# Side-chain replacements in a minibinder against an SseB family protein

The binder covers a surface of an SseB family protein from Nocardioidaceae that is built from β-strands and their flanking helices and loops. Aliphatic and aromatic side chains lie there among charged ones, and the 65-residue minibinder faces them with four strands of its own.

Target sequence: MPTIPDPGFAGDTGMAPEGLAAALAGFDADPTSGYPEVLAELSRSRLLAPVVAVLGEVEYDENGLAHDKTSDMATVLVQAPDGRTALLAFTSTETMARWDPRARPVPATTSVIARAARQDGASVIVVDIAGPVRYVVAEQDLDPLAQGLQLLRLGDELAWVG

Starting binder: MKVRVDVILLDKDKQFYTKTTFEADEDEIEKIIELAKEKWEKINGVLLIAIEDEDGNQKYYLYIR

This is the structural model for those sequences.
């Protein structure tokens, strides 16, 4: 069975998006000034979700037609000791493999990832938990990201626009 | 036995974000975690501590408020 790329992610090499990678390098050098710049790039970028086989199996009927999958996205959550959770996401196949080489990378826009985080009750998203540059999406940013808003520079300020 | 430690602290109101990377001895880890948690408790938000040994194995401590 041939694999056909998702049309929204055609040509995706699994590398971190170029603008996001540049922003992460700036964040690594100067975290306070870099934090909002990474968030801006994330709001218009694709992340990789680490996926296990949530559906278990695909059923085929006697005509060879596949059953529809559920709309829910499988997520990996890490639980903090006080019961709050974080959803894991990765910028590249390399950063995901540093965490778990068995995880299958599934591309999704940041808004899809943020919606999954809200649906599963996660308080934050941890991007690239295994490094080399780790980034945490704050709880208050989950809603604008989940709504598909983008963080854009307007004059000297950054604003959620959508 | 040396480990590389990243301590990441994000203020609840996003007024600052700190990231500190350093080497430490394995027997210093408990003290590092206690000190990091004391800072986190004063400001709330997110504390992530990642510890990597010489073989590349990592351990994570995550606190969210």

All structures and effects on binding are computed predictions, not measurements. Each mutant is made from, and compared with, the best design so far, called the incumbent. Replacements are always in the binder.

## 1. Ile64Asp

Ile64Asp, in strand 4, is predicted to weaken binding greatly. The isoleucine rests against target Arg84 and Thr85. Aspartate forms a salt bridge with Arg84 and a hydrogen bond to target Ser123, but leaves Thr85, and binder Leu10 and Lys14 also lose contacts. The polar gains probably do not repay the loss of nonpolar packing.

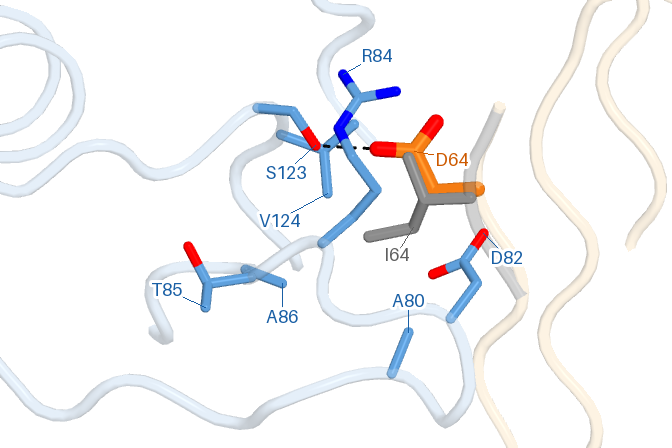
Ile64Asp, with the old side chain in gray, the new one in orange, and target residues including Arg84, Thr85 and Ser123 in blue. Here and below, any dashes link polar atoms that lie close in one sampled model; only those that persist from model to model count as bonds in the text.

## 2. Ile64Tyr

With Ile64Tyr, predicted binding again weakens sharply. The ring reaches further, to target Ala80, Ser123 and Val124, and the residue hydrogen-bonds with target Arg84, Thr85 and Ala86. Elsewhere, binder Lys12 gains a salt bridge to target Glu139, while binder Lys14 loses one to target Asp141. The richer local contacts do not explain the result.

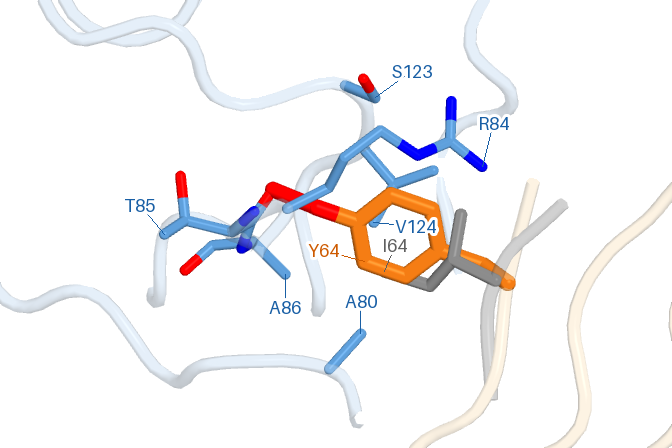
Ile64Tyr among target Ala80, Arg84, Thr85, Ala86, Ser123 and Val124.

## 3. Tyr17Gln and Val46Ala

Together, Tyr17Gln in strand 2 and Val46Ala in strand 3 are predicted to strengthen binding. Glutamine keeps the tyrosine's contacts with target Phe27 and Tyr35, gives up Pro31 and Thr32, and hydrogen-bonds to the backbone of target Arg134 and Val136. Alanine largely withdraws from Val136. An amide that satisfies the backbone of a target strand is a plausible source of the gain, although neither replacement is tested alone. Both are carried forward.

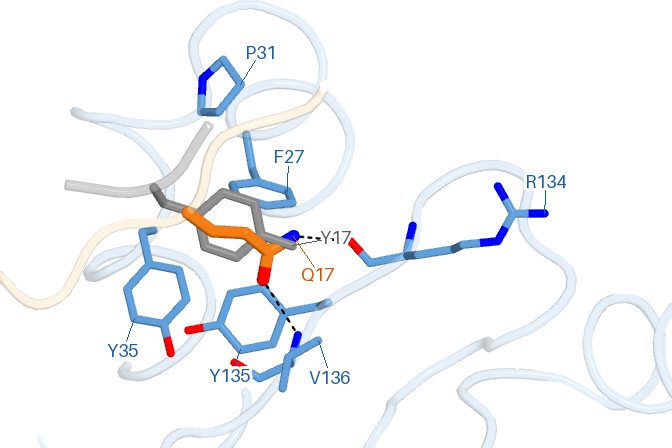
Tyr17Gln beside target Phe27, Tyr35, Arg134 and Val136.

## 4. Lys19Arg, Leu48Phe and Gln58Asp

Combining Lys19Arg, Leu48Phe and Gln58Asp is predicted to weaken binding severely. In the incumbent, Lys19 pairs with target Asp28, Leu48 meets target Ile129, and Gln58 hydrogen-bonds to target Ala130 and Arg134. The mutant cannot be placed reliably on the target, so its contacts are unknown and no single replacement can be blamed.

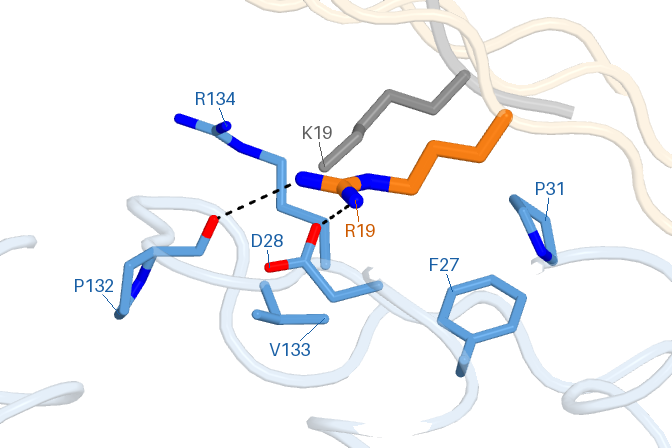
Lys19Arg near target Phe27, Asp28 and Pro31.

## 5. Leu62Arg

Leu62Arg, in strand 4, greatly weakens modelled binding. The leucine lies against target Val78, whereas the arginine mutant yields no trustworthy arrangement of the complex. A long, charged side chain is probably hard to accommodate on this nonpolar patch.

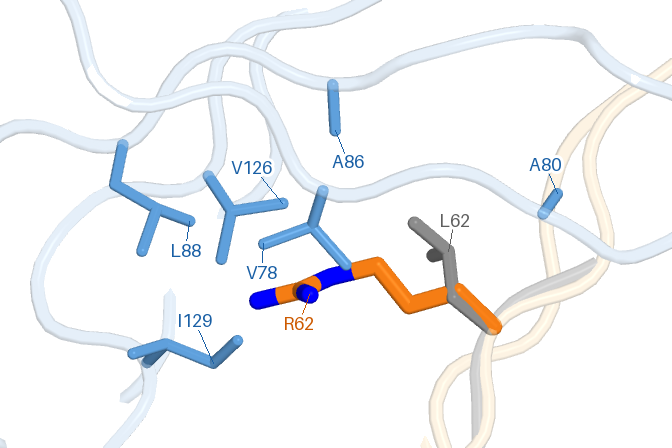
Leu62Arg, laid onto the incumbent's pose, near target Val78, Ala80, Val126 and Ile129.

## 6. Lys12Ser

The loop replacement Lys12Ser is predicted to strengthen binding. Lysine forms a salt bridge with target Glu139 but also sits near the positive charge of target Arg84. Serine sheds both interactions and keeps the backbone hydrogen bond to target Gln140. Relief of the repulsion may outweigh the lost ion pair. Ser12 joins Gln17 and Ala46 in the incumbent.

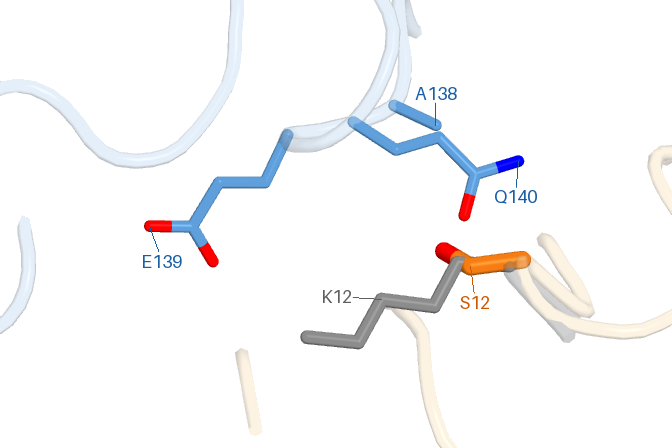
Lys12Ser beside target Ala138, Glu139 and Gln140.

## 7. Ile8Leu

Weaker binding is predicted for Ile8Leu, in strand 1. Either isomer lies against target Arg134, but in the mutant binder Gln17 loses its hydrogen bond to that residue's backbone. The shifted branch point may disturb neighbouring side chains, at a cost that added packing by binder Gln17 and Lys19 does not recover.

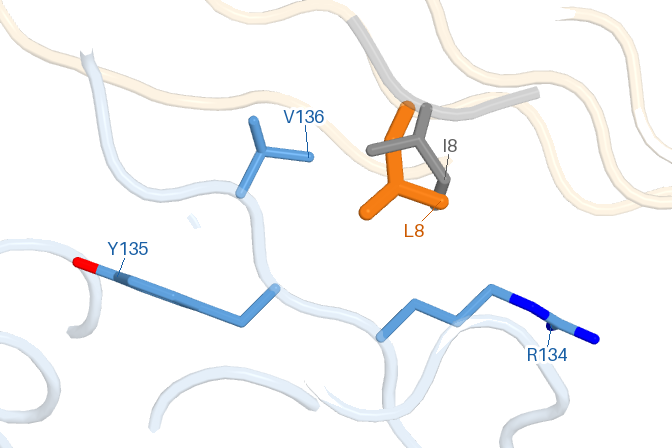
Ile8Leu over target Arg134, Tyr135 and Val136.

## 8. Gln15Tyr and Arg65Lys

Gln15Tyr with Arg65Lys leaves predicted binding essentially unchanged. The glutamine in strand 2 only grazes the target, whereas tyrosine settles against target Tyr35, Leu39, Gln140 and Asp141 and hydrogen-bonds to the last. The terminal lysine adds a backbone hydrogen bond to target Arg84. These contacts bring no evident benefit, and the incumbent stays.

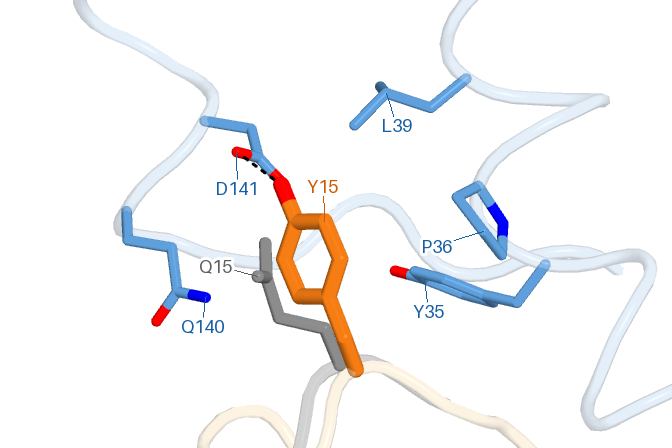
Gln15Tyr among target Tyr35, Leu39, Gln140 and Asp141.

## 9. Ile8Leu, Gln15Tyr and Tyr60Phe

The mutant bearing Ile8Leu, Gln15Tyr and Tyr60Phe is predicted to bind more weakly. Binder Tyr15 again bonds to target Asp141. Lacking the hydroxyl, binder Phe60 keeps target Ile129 and Ala130 but loses Trp99. Binder Gln17 loses its bond to target Arg134, as with Ile8Leu alone, so that replacement could account for the decline.

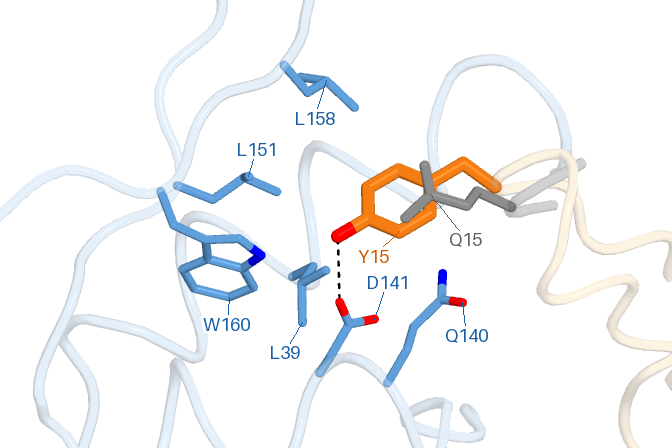
Gln15Tyr in the triple mutant, near target Leu39, Gln140 and Asp141.

## 10. Arg4Lys and Leu10Phe

Arg4Lys and Leu10Phe, both in strand 1, are predicted to weaken binding substantially. Neither residue at position 4 engages the target steadily. Phenylalanine meets the same target residues as leucine, namely Tyr35, Val136 and Ala138. A poor fit of the larger ring is the likelier cause, but the contacts do not establish it.

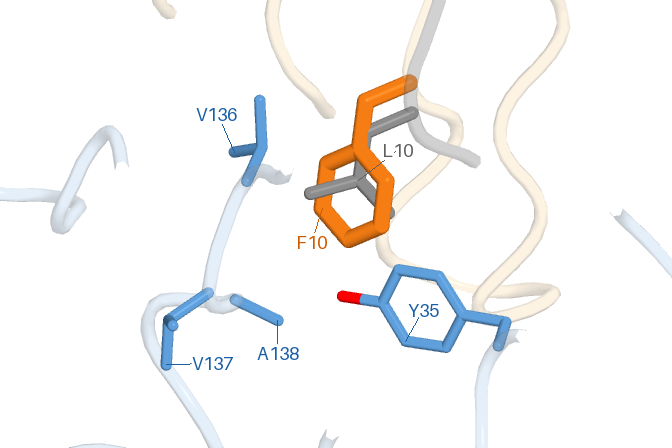
Leu10Phe against target Tyr35, Val136 and Ala138.

## 11. Gln17Met and Leu62Phe

A large weakening of binding is predicted for Gln17Met with Leu62Phe. Methionine has no amide to bond with the target backbone and retains only target Phe27. Phenylalanine spreads beyond target Val78 to Ala80, Ala86, Val126 and Ile129, while nearby binder Ile64 loses target Thr85. Lost hydrogen bonds, crowding along strand 4, or both may be responsible.

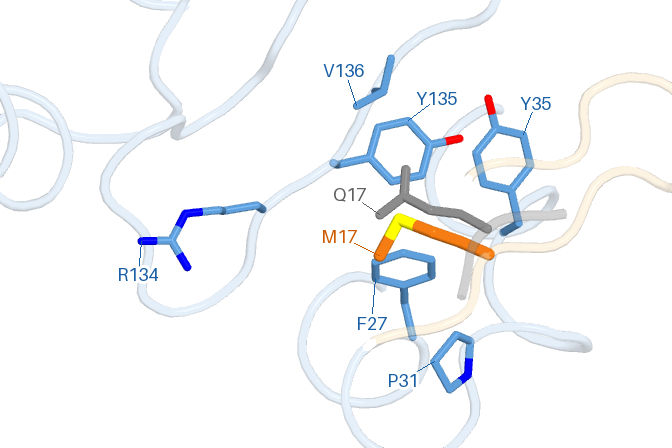
Gln17Met beside target Phe27, Tyr35, Arg134 and Val136.

## 12. Gln17Trp and Gln58Asp

Gln17Trp and Gln58Asp together weaken computed binding sharply. Tryptophan keeps target Phe27 and Tyr35 but makes none of the glutamine's backbone hydrogen bonds. Aspartate, in strand 4, forms a salt bridge with target Arg134 yet abandons target Ala130, and binder Leu48 and Tyr60 lose packing. Neutral amides may suit both sites because they can donate hydrogen bonds to the target backbone.

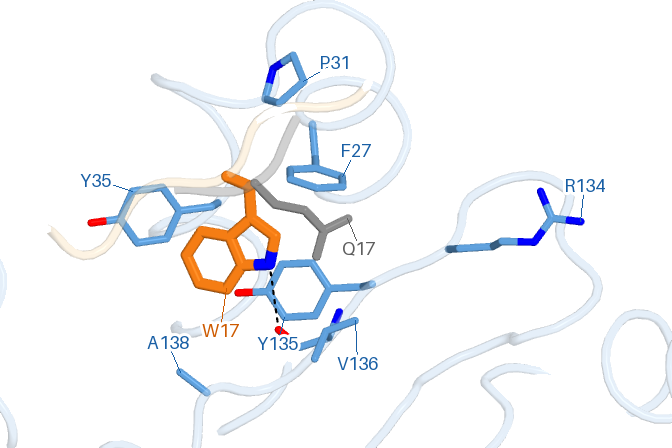
Gln17Trp among target Phe27, Tyr35, Arg134 and Val136.

## 13. Asp6Glu, Ser12Glu and Gln15Tyr

Predicted binding holds about level with Asp6Glu, Ser12Glu and Gln15Tyr. Binder Glu6 preserves the salt bridge to target Arg134, and binder Tyr15 repeats its contacts from mutant 8. Binder Glu12 adds hydrogen bonds to the backbone of target Glu139 and Gln140, but approaches the like charge of Glu139, which may offset them. None is retained.

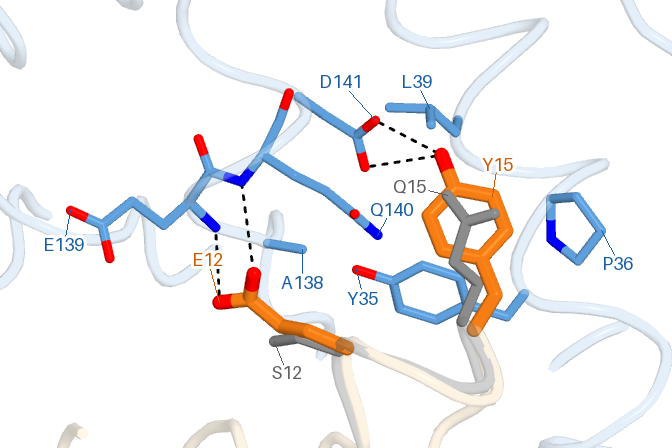
Gln15Tyr and Ser12Glu near target Tyr35, Leu39, Glu139, Gln140 and Asp141.

## 14. Leu10Tyr and Phe16Leu

Leu10Tyr paired with Phe16Leu is predicted to weaken binding greatly. Tyrosine keeps target Tyr35 and Val136 but loses Ala138, and binder Gln17 parts from Tyr35. Position 16, in strand 2, touches target Thr32 either way. As in mutant 10, an aromatic ring seems ill suited to position 10, though neither mutant isolates it.

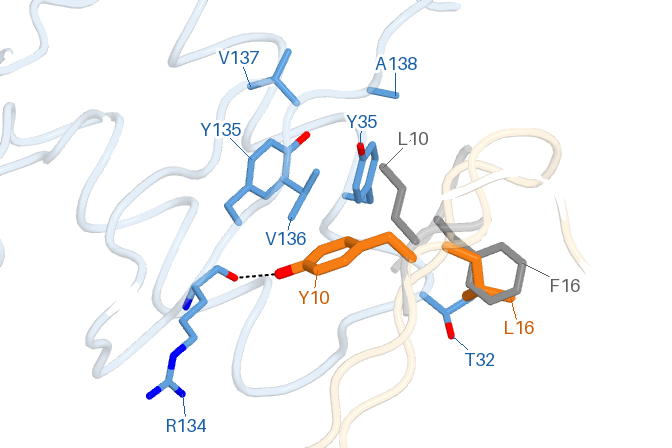
Leu10Tyr and Phe16Leu with target Thr32, Tyr35, Val136 and Ala138.

## 15. Phe16Leu and Ala46Asp

Binding is predicted to weaken with Phe16Leu and Ala46Asp. Leucine still reaches target Thr32, while aspartate only skims target Val124, Val136 and Ala138. Binder Gln17 trades its bond to target Arg134 for extra packing, and binder Tyr60 and Leu62 lose contacts. An unpaired charge beside nonpolar residues may be costly, but Phe16Leu could also contribute.

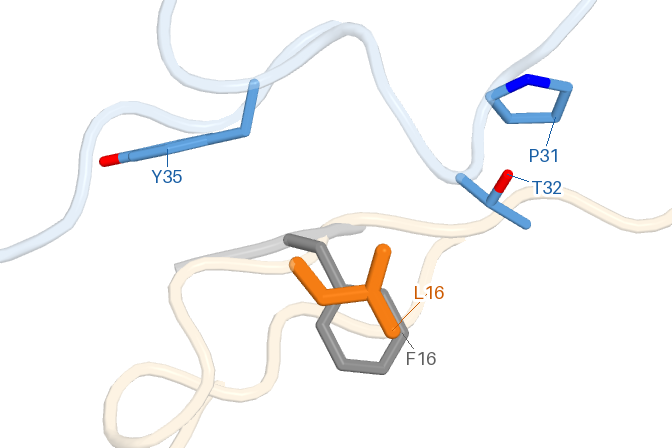
Phe16Leu beside target Pro31, Thr32 and Tyr35.

## 16. Asp6Glu, Ala46Val and Arg65Lys

Asp6Glu, Ala46Val and Arg65Lys are jointly predicted to strengthen binding. Glutamate keeps the salt bridge to target Arg134 without the aspartate's packing, and lysine, like arginine, only brushes target Arg84. Valine restores the original contact with target Val136. That may be the main contribution, since the other replacements appeared in neutral mutants, but it is not isolated. All three are kept.

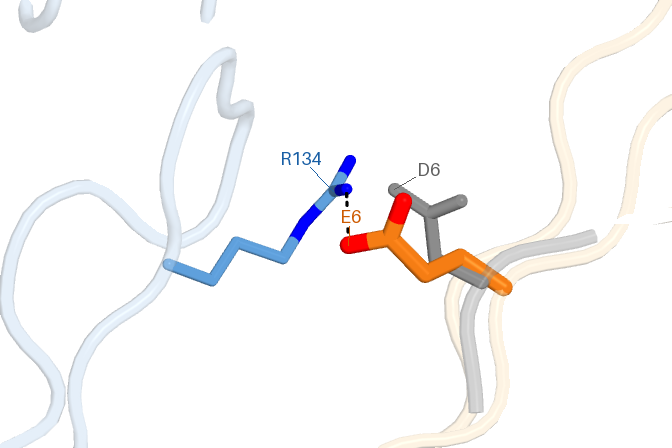
Asp6Glu facing target Arg134.

## The final design and what the target favors

Mutant 16 is the best design overall and is predicted to bind far more strongly than the starting binder. It carries Asp6Glu, Lys12Ser, Tyr17Gln and Arg65Lys, with position 46 back at valine.

Final binder: MKVRVEVILLDSDKQFQTKTTFEADEDEIEKIIELAKEKWEKINGVLLIAIEDEDGNQKYYLYIK

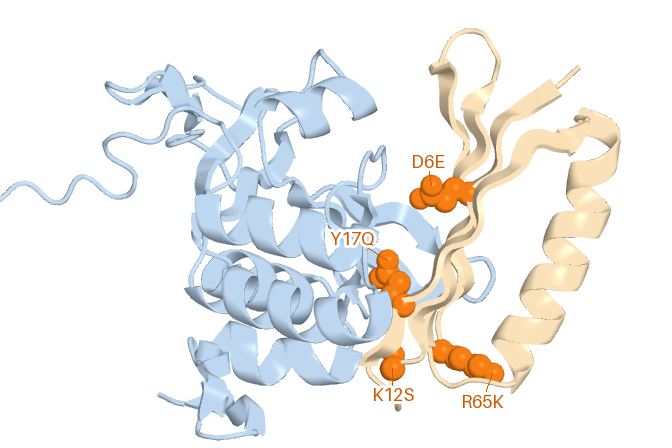
The final complex, with the target in pale blue, the binder in pale orange, and side chains that differ from the start as orange spheres.

The predictions favor aliphatic side chains of moderate size across the binder's sheet: Ile8 against target Arg134, Leu10 and Val46 around target Val136, Leu62 on target Val78, and Ile64 beside target Arg84 and Thr85. Binder Leu48 and Tyr60 cover target Ile129. The favored polar pattern has glutamines at 17 and 58 bonding to the target backbone, an acid at 6 pairing with target Arg134, and lysine at 19 pairing with target Asp28. At position 12, serine is preferred to lysine.

The predictions disfavor leucine at 8, arginine at 62, and aspartate or tyrosine at 64. With less certainty, because the replacements came in combinations, they also argue against aromatic rings at 10, an acid at 46, and giving up either glutamine. Extra contacts from a larger side chain, or a new salt bridge, are not in themselves a sign of stronger predicted binding on this surface.